Student: Which surface of this putative Corynebacterium ATPase does the nanobody cover?
Target: MYLMYVDRLYLKPISNGDYSTSLPLARHLGALGTFRFTRPVTILTGENGAGKSTLIEAMACRLGFDAAGGVQAEFNRAAEWTTSKLHRALVIRGSLPLINGYFLRSETQFNVANAGEPVARSHSESIMDVVERHFFSKGLFILDEPEVGLSPIHQMALLGYIDMIARGGGQFIIATHSPIILAVPGADIWHLSSERLGQVAYEDHPIYLTYRDFLRDPQQRILGELGRLR
Starting nanobody: QVQLQESGGGLVQPGGSLRLSCSASGSTSNIFAMGWYRQALGKQRELVANIAGNGYTKYIDSVKGRFTISRDNAKNMVYLQMNSLKPEDTAVYFCNARGYESLEDLPPQDYWGQGTQVTVSS

Predicted structure:
């Protein structure tokens, strides 16, 4: 049995003229009804532009994290810099008191979203330093592409920390493209495409399958792709 | 609802010290941060120091090394030790808490005390 800091989310009924609720992601959430968090680790994947970072940002902002990331206690002074207003339409529910958390953002994604004003110098900390300093065995940790800038060996280390902290009572919501991070034991994996948001087993995930097939026989995979040029 | 009550303000000479206290009562189980803001006459309220549930602290530059925030989670108390006070520290100091009113919908709420005057005068 898992008691969760966040156990579900849904959209409020769409109001007229609300730009953020007309996004394809908002339609997929609406069609799903209630998105349920049933495991300590939830992983969101998807094509670039499909909205996984938009959803992660919206959840974090709704919960009171700064759009730039950081500890839960930060004053939300970057709300007008979000990529969408989706957070205003979310209802998020939990079953444990949420009194500790961290929102980890890629510096590259934040800089693009907040053109002209880079956020504080502390954003140059290594991700591993952030994990060691701010991640505790009890709390909610929202990670937006934490693998960016990490070697595969460091991604494996991060996987180990995520698993350890989740077993200790932490909850993770992770947006990722990494076949390594995707492999966190027991993770509930969701894939966002232009047409739907749906659960996917690790062994059936397009990211995993593409890397597996390529690494087994790179030359054959390359020839197959070049053959598509007909 | 959360109620905040400050104490410890007063008049002090430059270089002196004060300790502000804030108690939180009411529905306090979902408070994830507490802190101190100040508002000088004719100016906007500004953050002074903040402490998260995980113990992380943040200070504005002008008070670093002089002010120390601490929290007693068991008593729902937050303290601001103010040393080496300067005339520019003169302001009304407000206790702030952030938390969730219920688990049914998790947008944070800000709670404010009435404020306590700190005056640093020569």
């Amino acid at each position: 049995m898992y008691l969760m800091y966040v156990d579900r989310l849904y959209l409020k009924p769409i109001s007229n003229g609300d730009y953020s609720t007309s996004l394809p992601l908002a339609r997929h959430l609406g069609a799903l009804g209630t998105f349920r968090f049933t495991r300590p680790v939830t992983i969101l994947t998807g094509e670039n532009g499909a909205g996984k970072s938009t959803l992660i940002e919206a959840m974090a902002c709704r919960l009171g994290f700064d759009a730039a990331g950081g500890v839960q206690a930060e004053f939300n002074r970057a709300a007008e810099w979000t990529t969408s207003k989706l957070h205003r339409a979310l209802v998020i529910r939990g079953s444990l008191p949420l009194i500790n958390g961290y929102f980890l953002r890629s510096e590259t994604q934040f800089n693009v979203a907040n053109a002209g004003e880079p956020v504080a110098r502390s954003h140059s900390e290594s991700i591993m330093d952030v994990v060691e300093r701010h991640f505790f065995s009890k709390g909610l940790f929202i990670l937006d592409e934490p693998e960016v800038g990490l070697s595969p060996i460091h991604q494996m280390a991060l996987l180990g920390y995520i698993d350890m902290i989740a077993r200790g009572g932490g909850q993770f919501i992770i947006a990722t493209h990494s076949p390594i991070i995707l492999a966190v034991p027991g993770a509930d994996i969701w894939h966002l495409s232009s047409e739907r948001l749906g659960q996917v087993a690790y062994e059936d995930h397009p990211i995993y399958l593409t890397y597996r097939d390529f690494l087994r026989d790179p030359q054959q995979r390359i020839l197959g792709e070049l053959g598509r040029l007909r | 609802q959360v109620q905040l009550q400050e104490s410890g303000g007063g008049l002090v000479q430059p270089g002196g010290s004060l300790r502000l206290s804030c108690s939180a009562s009411g529905s306090t189980s979902n408070i994830f941060a507490m802190g101190w803001y100040r508002q000088a006459l004719g100016k906007q309220r500004e953050l002074v120091a903040n402490i998260a549930g995980n113990g992380y602290t943040k200070y504005i530059d002008s008070v670093k090394g002089r002010f120390t925030i601490s929290r007693d989670n068991a008593k729902n108390m937050v303290y601001l030790q103010m040393n080496s006070l300067k005339p520019e520290d003169t302001a009304v100091y407000f206790c702030n808490a952030r938390g969730y009113e219920s688990l049914e919908d998790l947008p944070p709420q800000d709670y404010w005390g009435q404020g306590t005057q700190v005056t640093v005068s020569s």

Tutor: Numbering each chain sequentially, CDR3 lies against the target's helical Arg62 and Leu63 and its Val91–Arg93 strand, while CDR1 and CDR2 meet loops around Gln72 and Ile99. All structures and binding effects here are computed from models, not measured.

Student: If N30L were the only change, would binding stay the same?

Tutor: No, it is predicted to increase. In CDR1, Asn30 only grazes the target's Pro97 and Ile99, whereas leucine rests against Pro97, probably a better match for that nonpolar ring. This becomes the current lead.

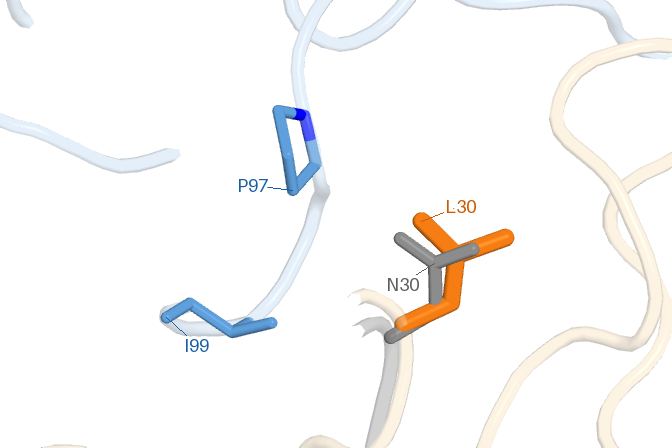
N30L beside target Pro97 and Ile99, with the old side chain gray, the new one orange and target residues blue. The close-ups each come from a single predicted structure, whose polar contacts are dashed; the text follows the consensus of the predictions, so the two can differ.

Student: Does Y56I/Y100L/L103V help, or is it a liability?

Tutor: It is a severe predicted liability. Binder Tyr56 hydrogen-bonds to target Glu74, Tyr100 to Gln72 and the Leu63 backbone, and Leu103 lies along Gly94 and Ser95. Both hydroxyls disappear, but the variant has no reliable placement, so no single edit can be blamed.

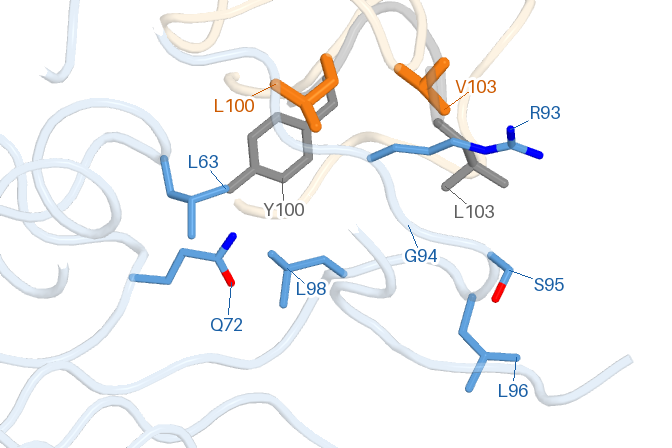
L103V and Y100L laid onto the earlier pose, near target Leu63, Gln72 and Gly94.

Student: Is the P108V variant a stronger binder?

Tutor: No, it is predicted to be weaker. Valine keeps this CDR3 position against target Leu63 and Gly64 and adds a backbone hydrogen bond to Arg62. Binder Glu104 stops nestling against target Arg93, though that may not explain the decline.

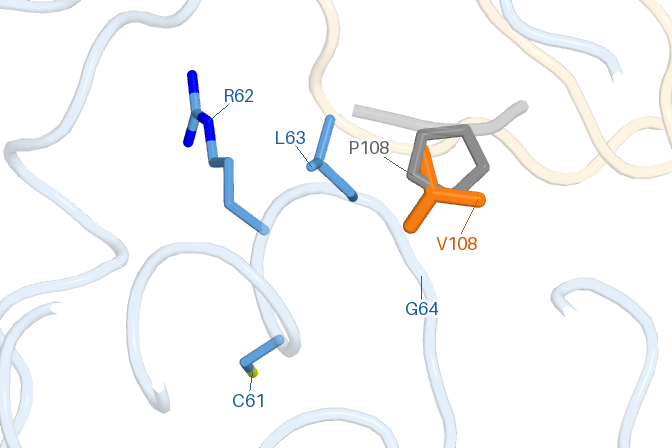
P108V beside target Arg62, Leu63 and Gly64.

Student: How would binding shift with N54S/P107W/P108V?

Tutor: It would probably strengthen, and this becomes the current lead. CDR2's Ser54, like asparagine, only brushes target Asn100. Trp107 replaces proline against target Arg62, and Val108 again bonds to that residue's backbone. A broad aromatic ring can suit arginine, but since P108V alone fares worse, the gain could come from either other edit or the combination.

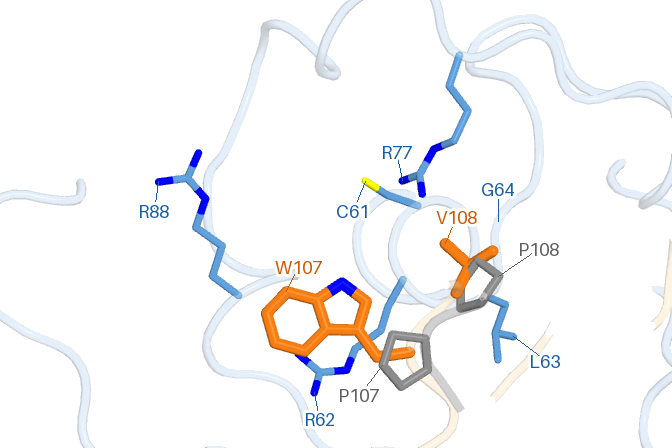
P107W and P108V near target Arg62, Leu63 and Gly64.

Student: What is expected of I31S/F32N/E104D?

Tutor: Binding is likely impaired. Binder position 31 stays peripheral, and Asp104 keeps the salt bridge to target Arg93. Asn32 gains a hydrogen bond to the target's Leu63 backbone but loses phenylalanine's contact with Ile99. Lost nonpolar cover may matter, as may binder Arg98 now lying near the like-charged target Arg77.

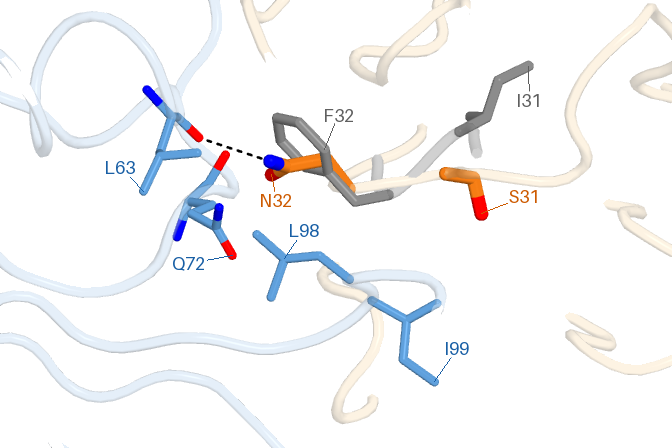
F32N and I31S near target Leu63, Gln72 and Ile99.

Student: Would binding hold steady with N50T/Y100R/L103G?

Tutor: No, it is predicted to fall sharply, with no dependable pose. In the current lead, Asn50 hydrogen-bonds to the target's Ala73 backbone, Tyr100 touches Leu63 and Leu98, and Leu103 covers Gly94 through Leu96. A charge among leucines or a floppier CDR3 could hurt, but the causes are not separable.

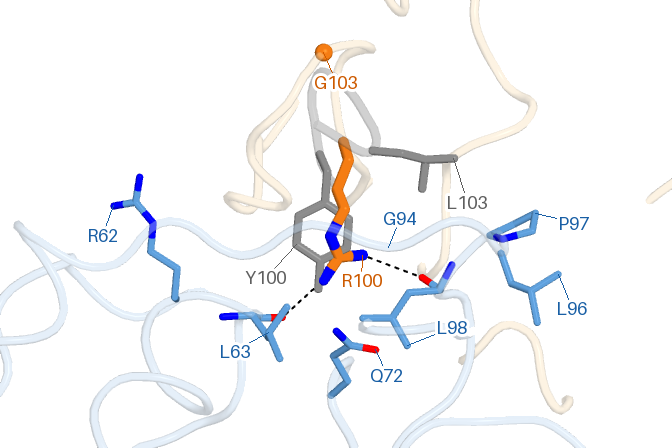
Y100R and L103G near target Leu63, Gly94 and Leu98.

Student: Is S29R a help or a hindrance?

Tutor: Neither; it is predicted to be neutral. CDR1's Ser29 skims target Pro97 and Ile99, and arginine skims only Ile99, finding no charged partner. The current lead stays.

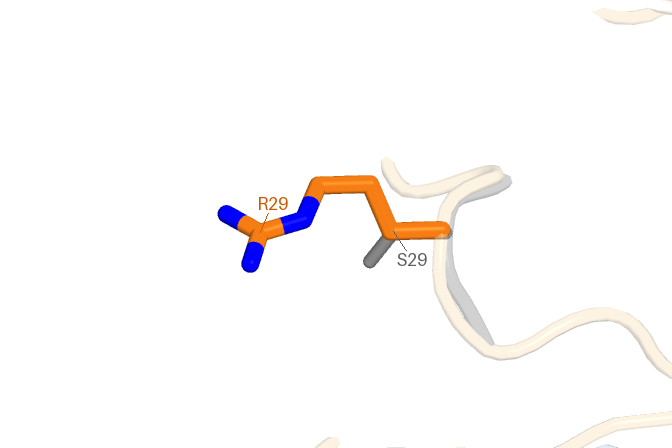
S29R, with no target residue close enough to draw.

Student: Does A33P/S54E/Y100L make a stronger binder?

Tutor: No, a far weaker one in the model. Pro33 still touches target Ala73, but Glu54 makes no lasting contact, and Leu100 gives up tyrosine's hold on Leu63, Gln72 and Leu98. Proline might also strain CDR1, so the culprit is uncertain.

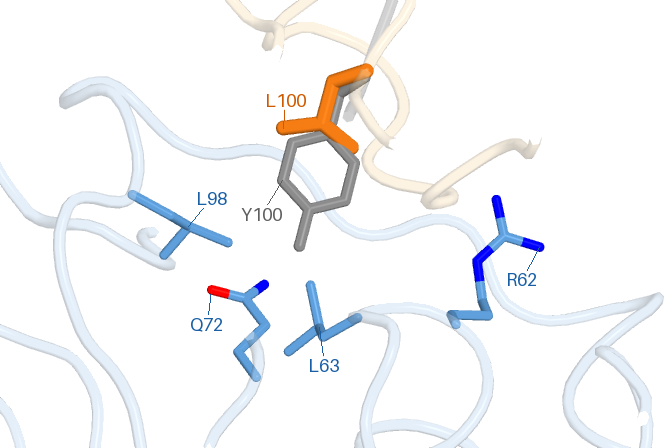
Y100L near target Leu63, Gln72 and Leu98.

Student: How would binding shift with A33R?

Tutor: It would probably not shift. Arginine keeps alanine's contact with target Ala73 and adds a hydrogen bond to the Glu74 backbone, while binder Asn50 loses its bond to Ala73. That looks like an even trade, and the edit is not kept.

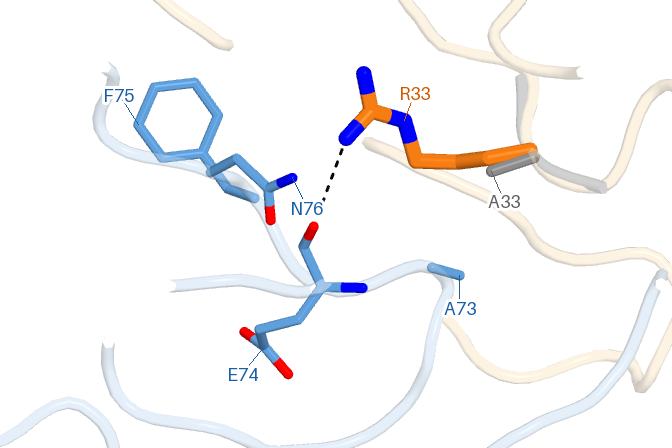
A33R beside target Ala73 and Glu74.

Student: What is the expected outcome of V108I?

Tutor: Binding is likely worse than the current lead's. Isoleucine makes the same backbone bond to target Arg62 and touches the same Leu63 and Gly64. The contacts don't explain the loss; perhaps space is tight.

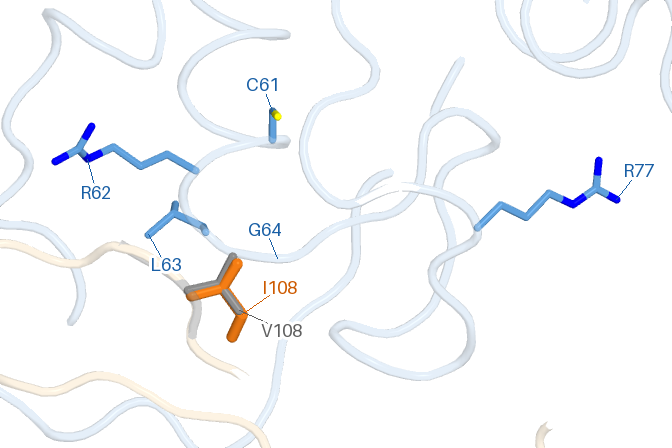
V108I beside target Arg62, Leu63 and Gly64.

Student: Would S29F/L30N/W107P leave binding unchanged?

Tutor: No, a steep drop is predicted, with no trustworthy pose. It undoes Leu30, which meets target Pro97, and Trp107, which meets Arg62, while adding bulk at peripheral position 29. The starting design has both restored residues, so their effect may depend on Phe29 or Val108.

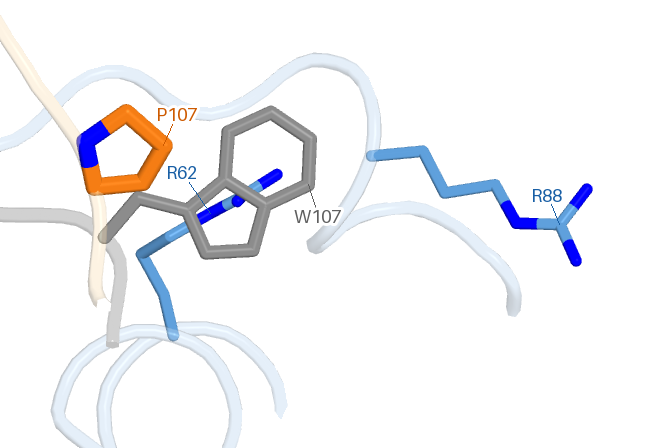
W107P near target Arg62 and Arg88.

Student: Does L103W improve binding or harm it?

Tutor: Neither, by prediction, so Leu103 stays. Tryptophan keeps the backbone bond to target Gly94 and extends the contact to Pro97. However, binder Leu30 loses Pro97 and Phe32 loses Ile99, which may cancel any benefit.

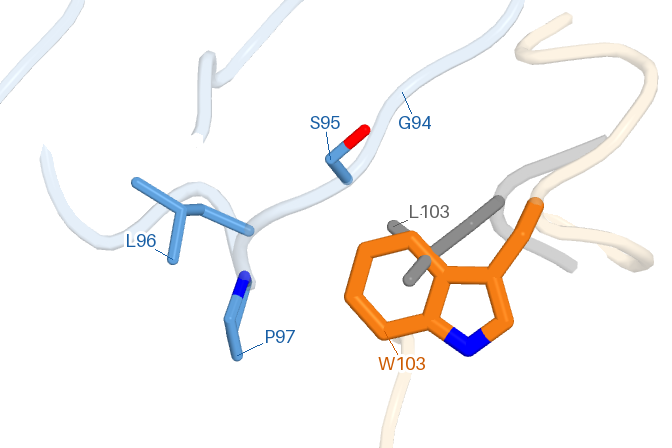
L103W along target Gly94 through Pro97.

Student: Is the S54A variant stronger?

Tutor: No, it is expected to bind about as well and is not kept. Serine grazes target Asn100, and alanine grazes Asn100 and Phe136, suggesting the hydroxyl contributes little here.

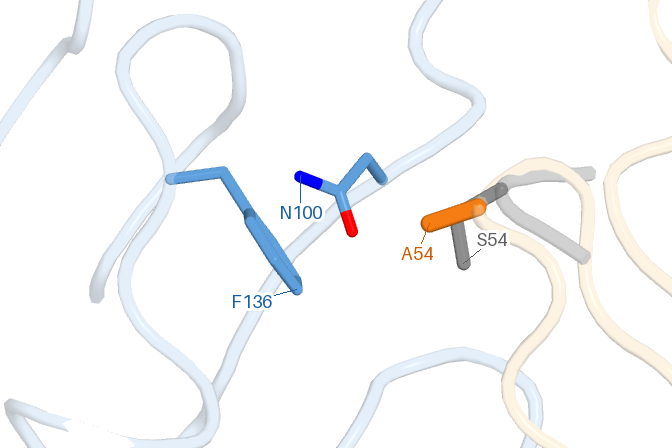
S54A near target Asn100 and Phe136.

Student: How would binding shift with Y100A?

Tutor: It would probably strengthen, and the edit is kept. Alanine gives up tyrosine's contacts with target Leu63, Gln72 and Leu98. Yet binder Phe32 now reaches Leu98, and framework Tyr37 lies against target Phe75 and hydrogen-bonds to its backbone. Removing bulk may let the nanobody settle better, so losing tyrosine's contacts cannot by itself explain the earlier setbacks.

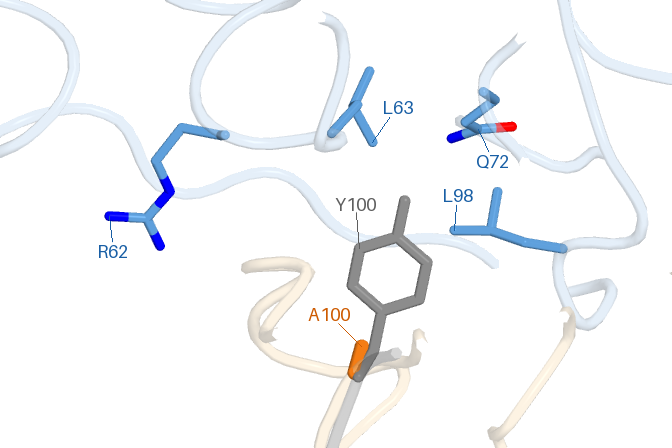
Y100A near target Leu63, Gln72 and Leu98.

Student: Which design is best overall?

Tutor: The one carrying N30L/N54S/Y100A/P107W/P108V, predicted to bind far better than the start, with a confidently modelled interface.
Final nanobody: QVQLQESGGGLVQPGGSLRLSCSASGSTSLIFAMGWYRQALGKQRELVANIAGSGYTKYIDSVKGRFTISRDNAKNMVYLQMNSLKPEDTAVYFCNARGAESLEDLWVQDYWGQGTQVTVSS

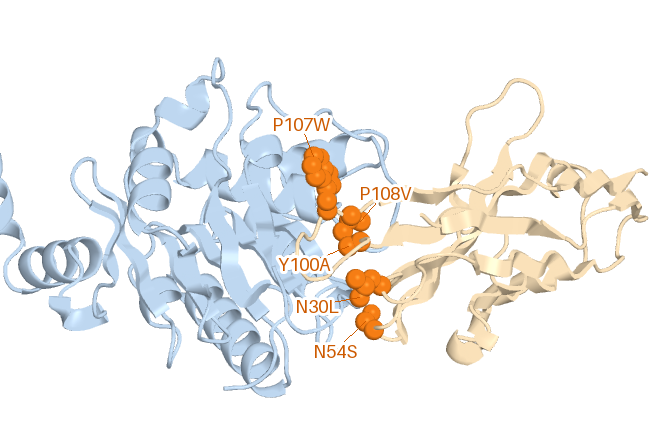
The final complex, target pale blue and binder pale orange, with side chains changed from the start as orange spheres.

Student: So what does this target want?

Tutor: The predictions favor a CDR3 that makes backbone bonds to target Arg62, Ile92 and Gly94, with acidic Glu104 and Asp105 facing Arg93 and Arg62, and nonpolar Leu103, Leu106, Trp107 and Val108 alongside. They favor binder Leu30 and Phe32 over the target's greasy Pro97–Ile99 loop, and a small side chain at binder position 100. Target Glu74 pairs with binder Tyr56, Lys58 and Arg98, while target Phe75 meets the framework aromatics Tyr37 and Trp112. Several of these contacts are never tested singly.

The predictions disfavor isoleucine at binder position 108, or valine there without its accompanying edits, and warrant caution with leucine or arginine at 100, seen only in poorly faring combinations. Extra bulk from Arg29, Arg33 or Trp103 brings no predicted gain.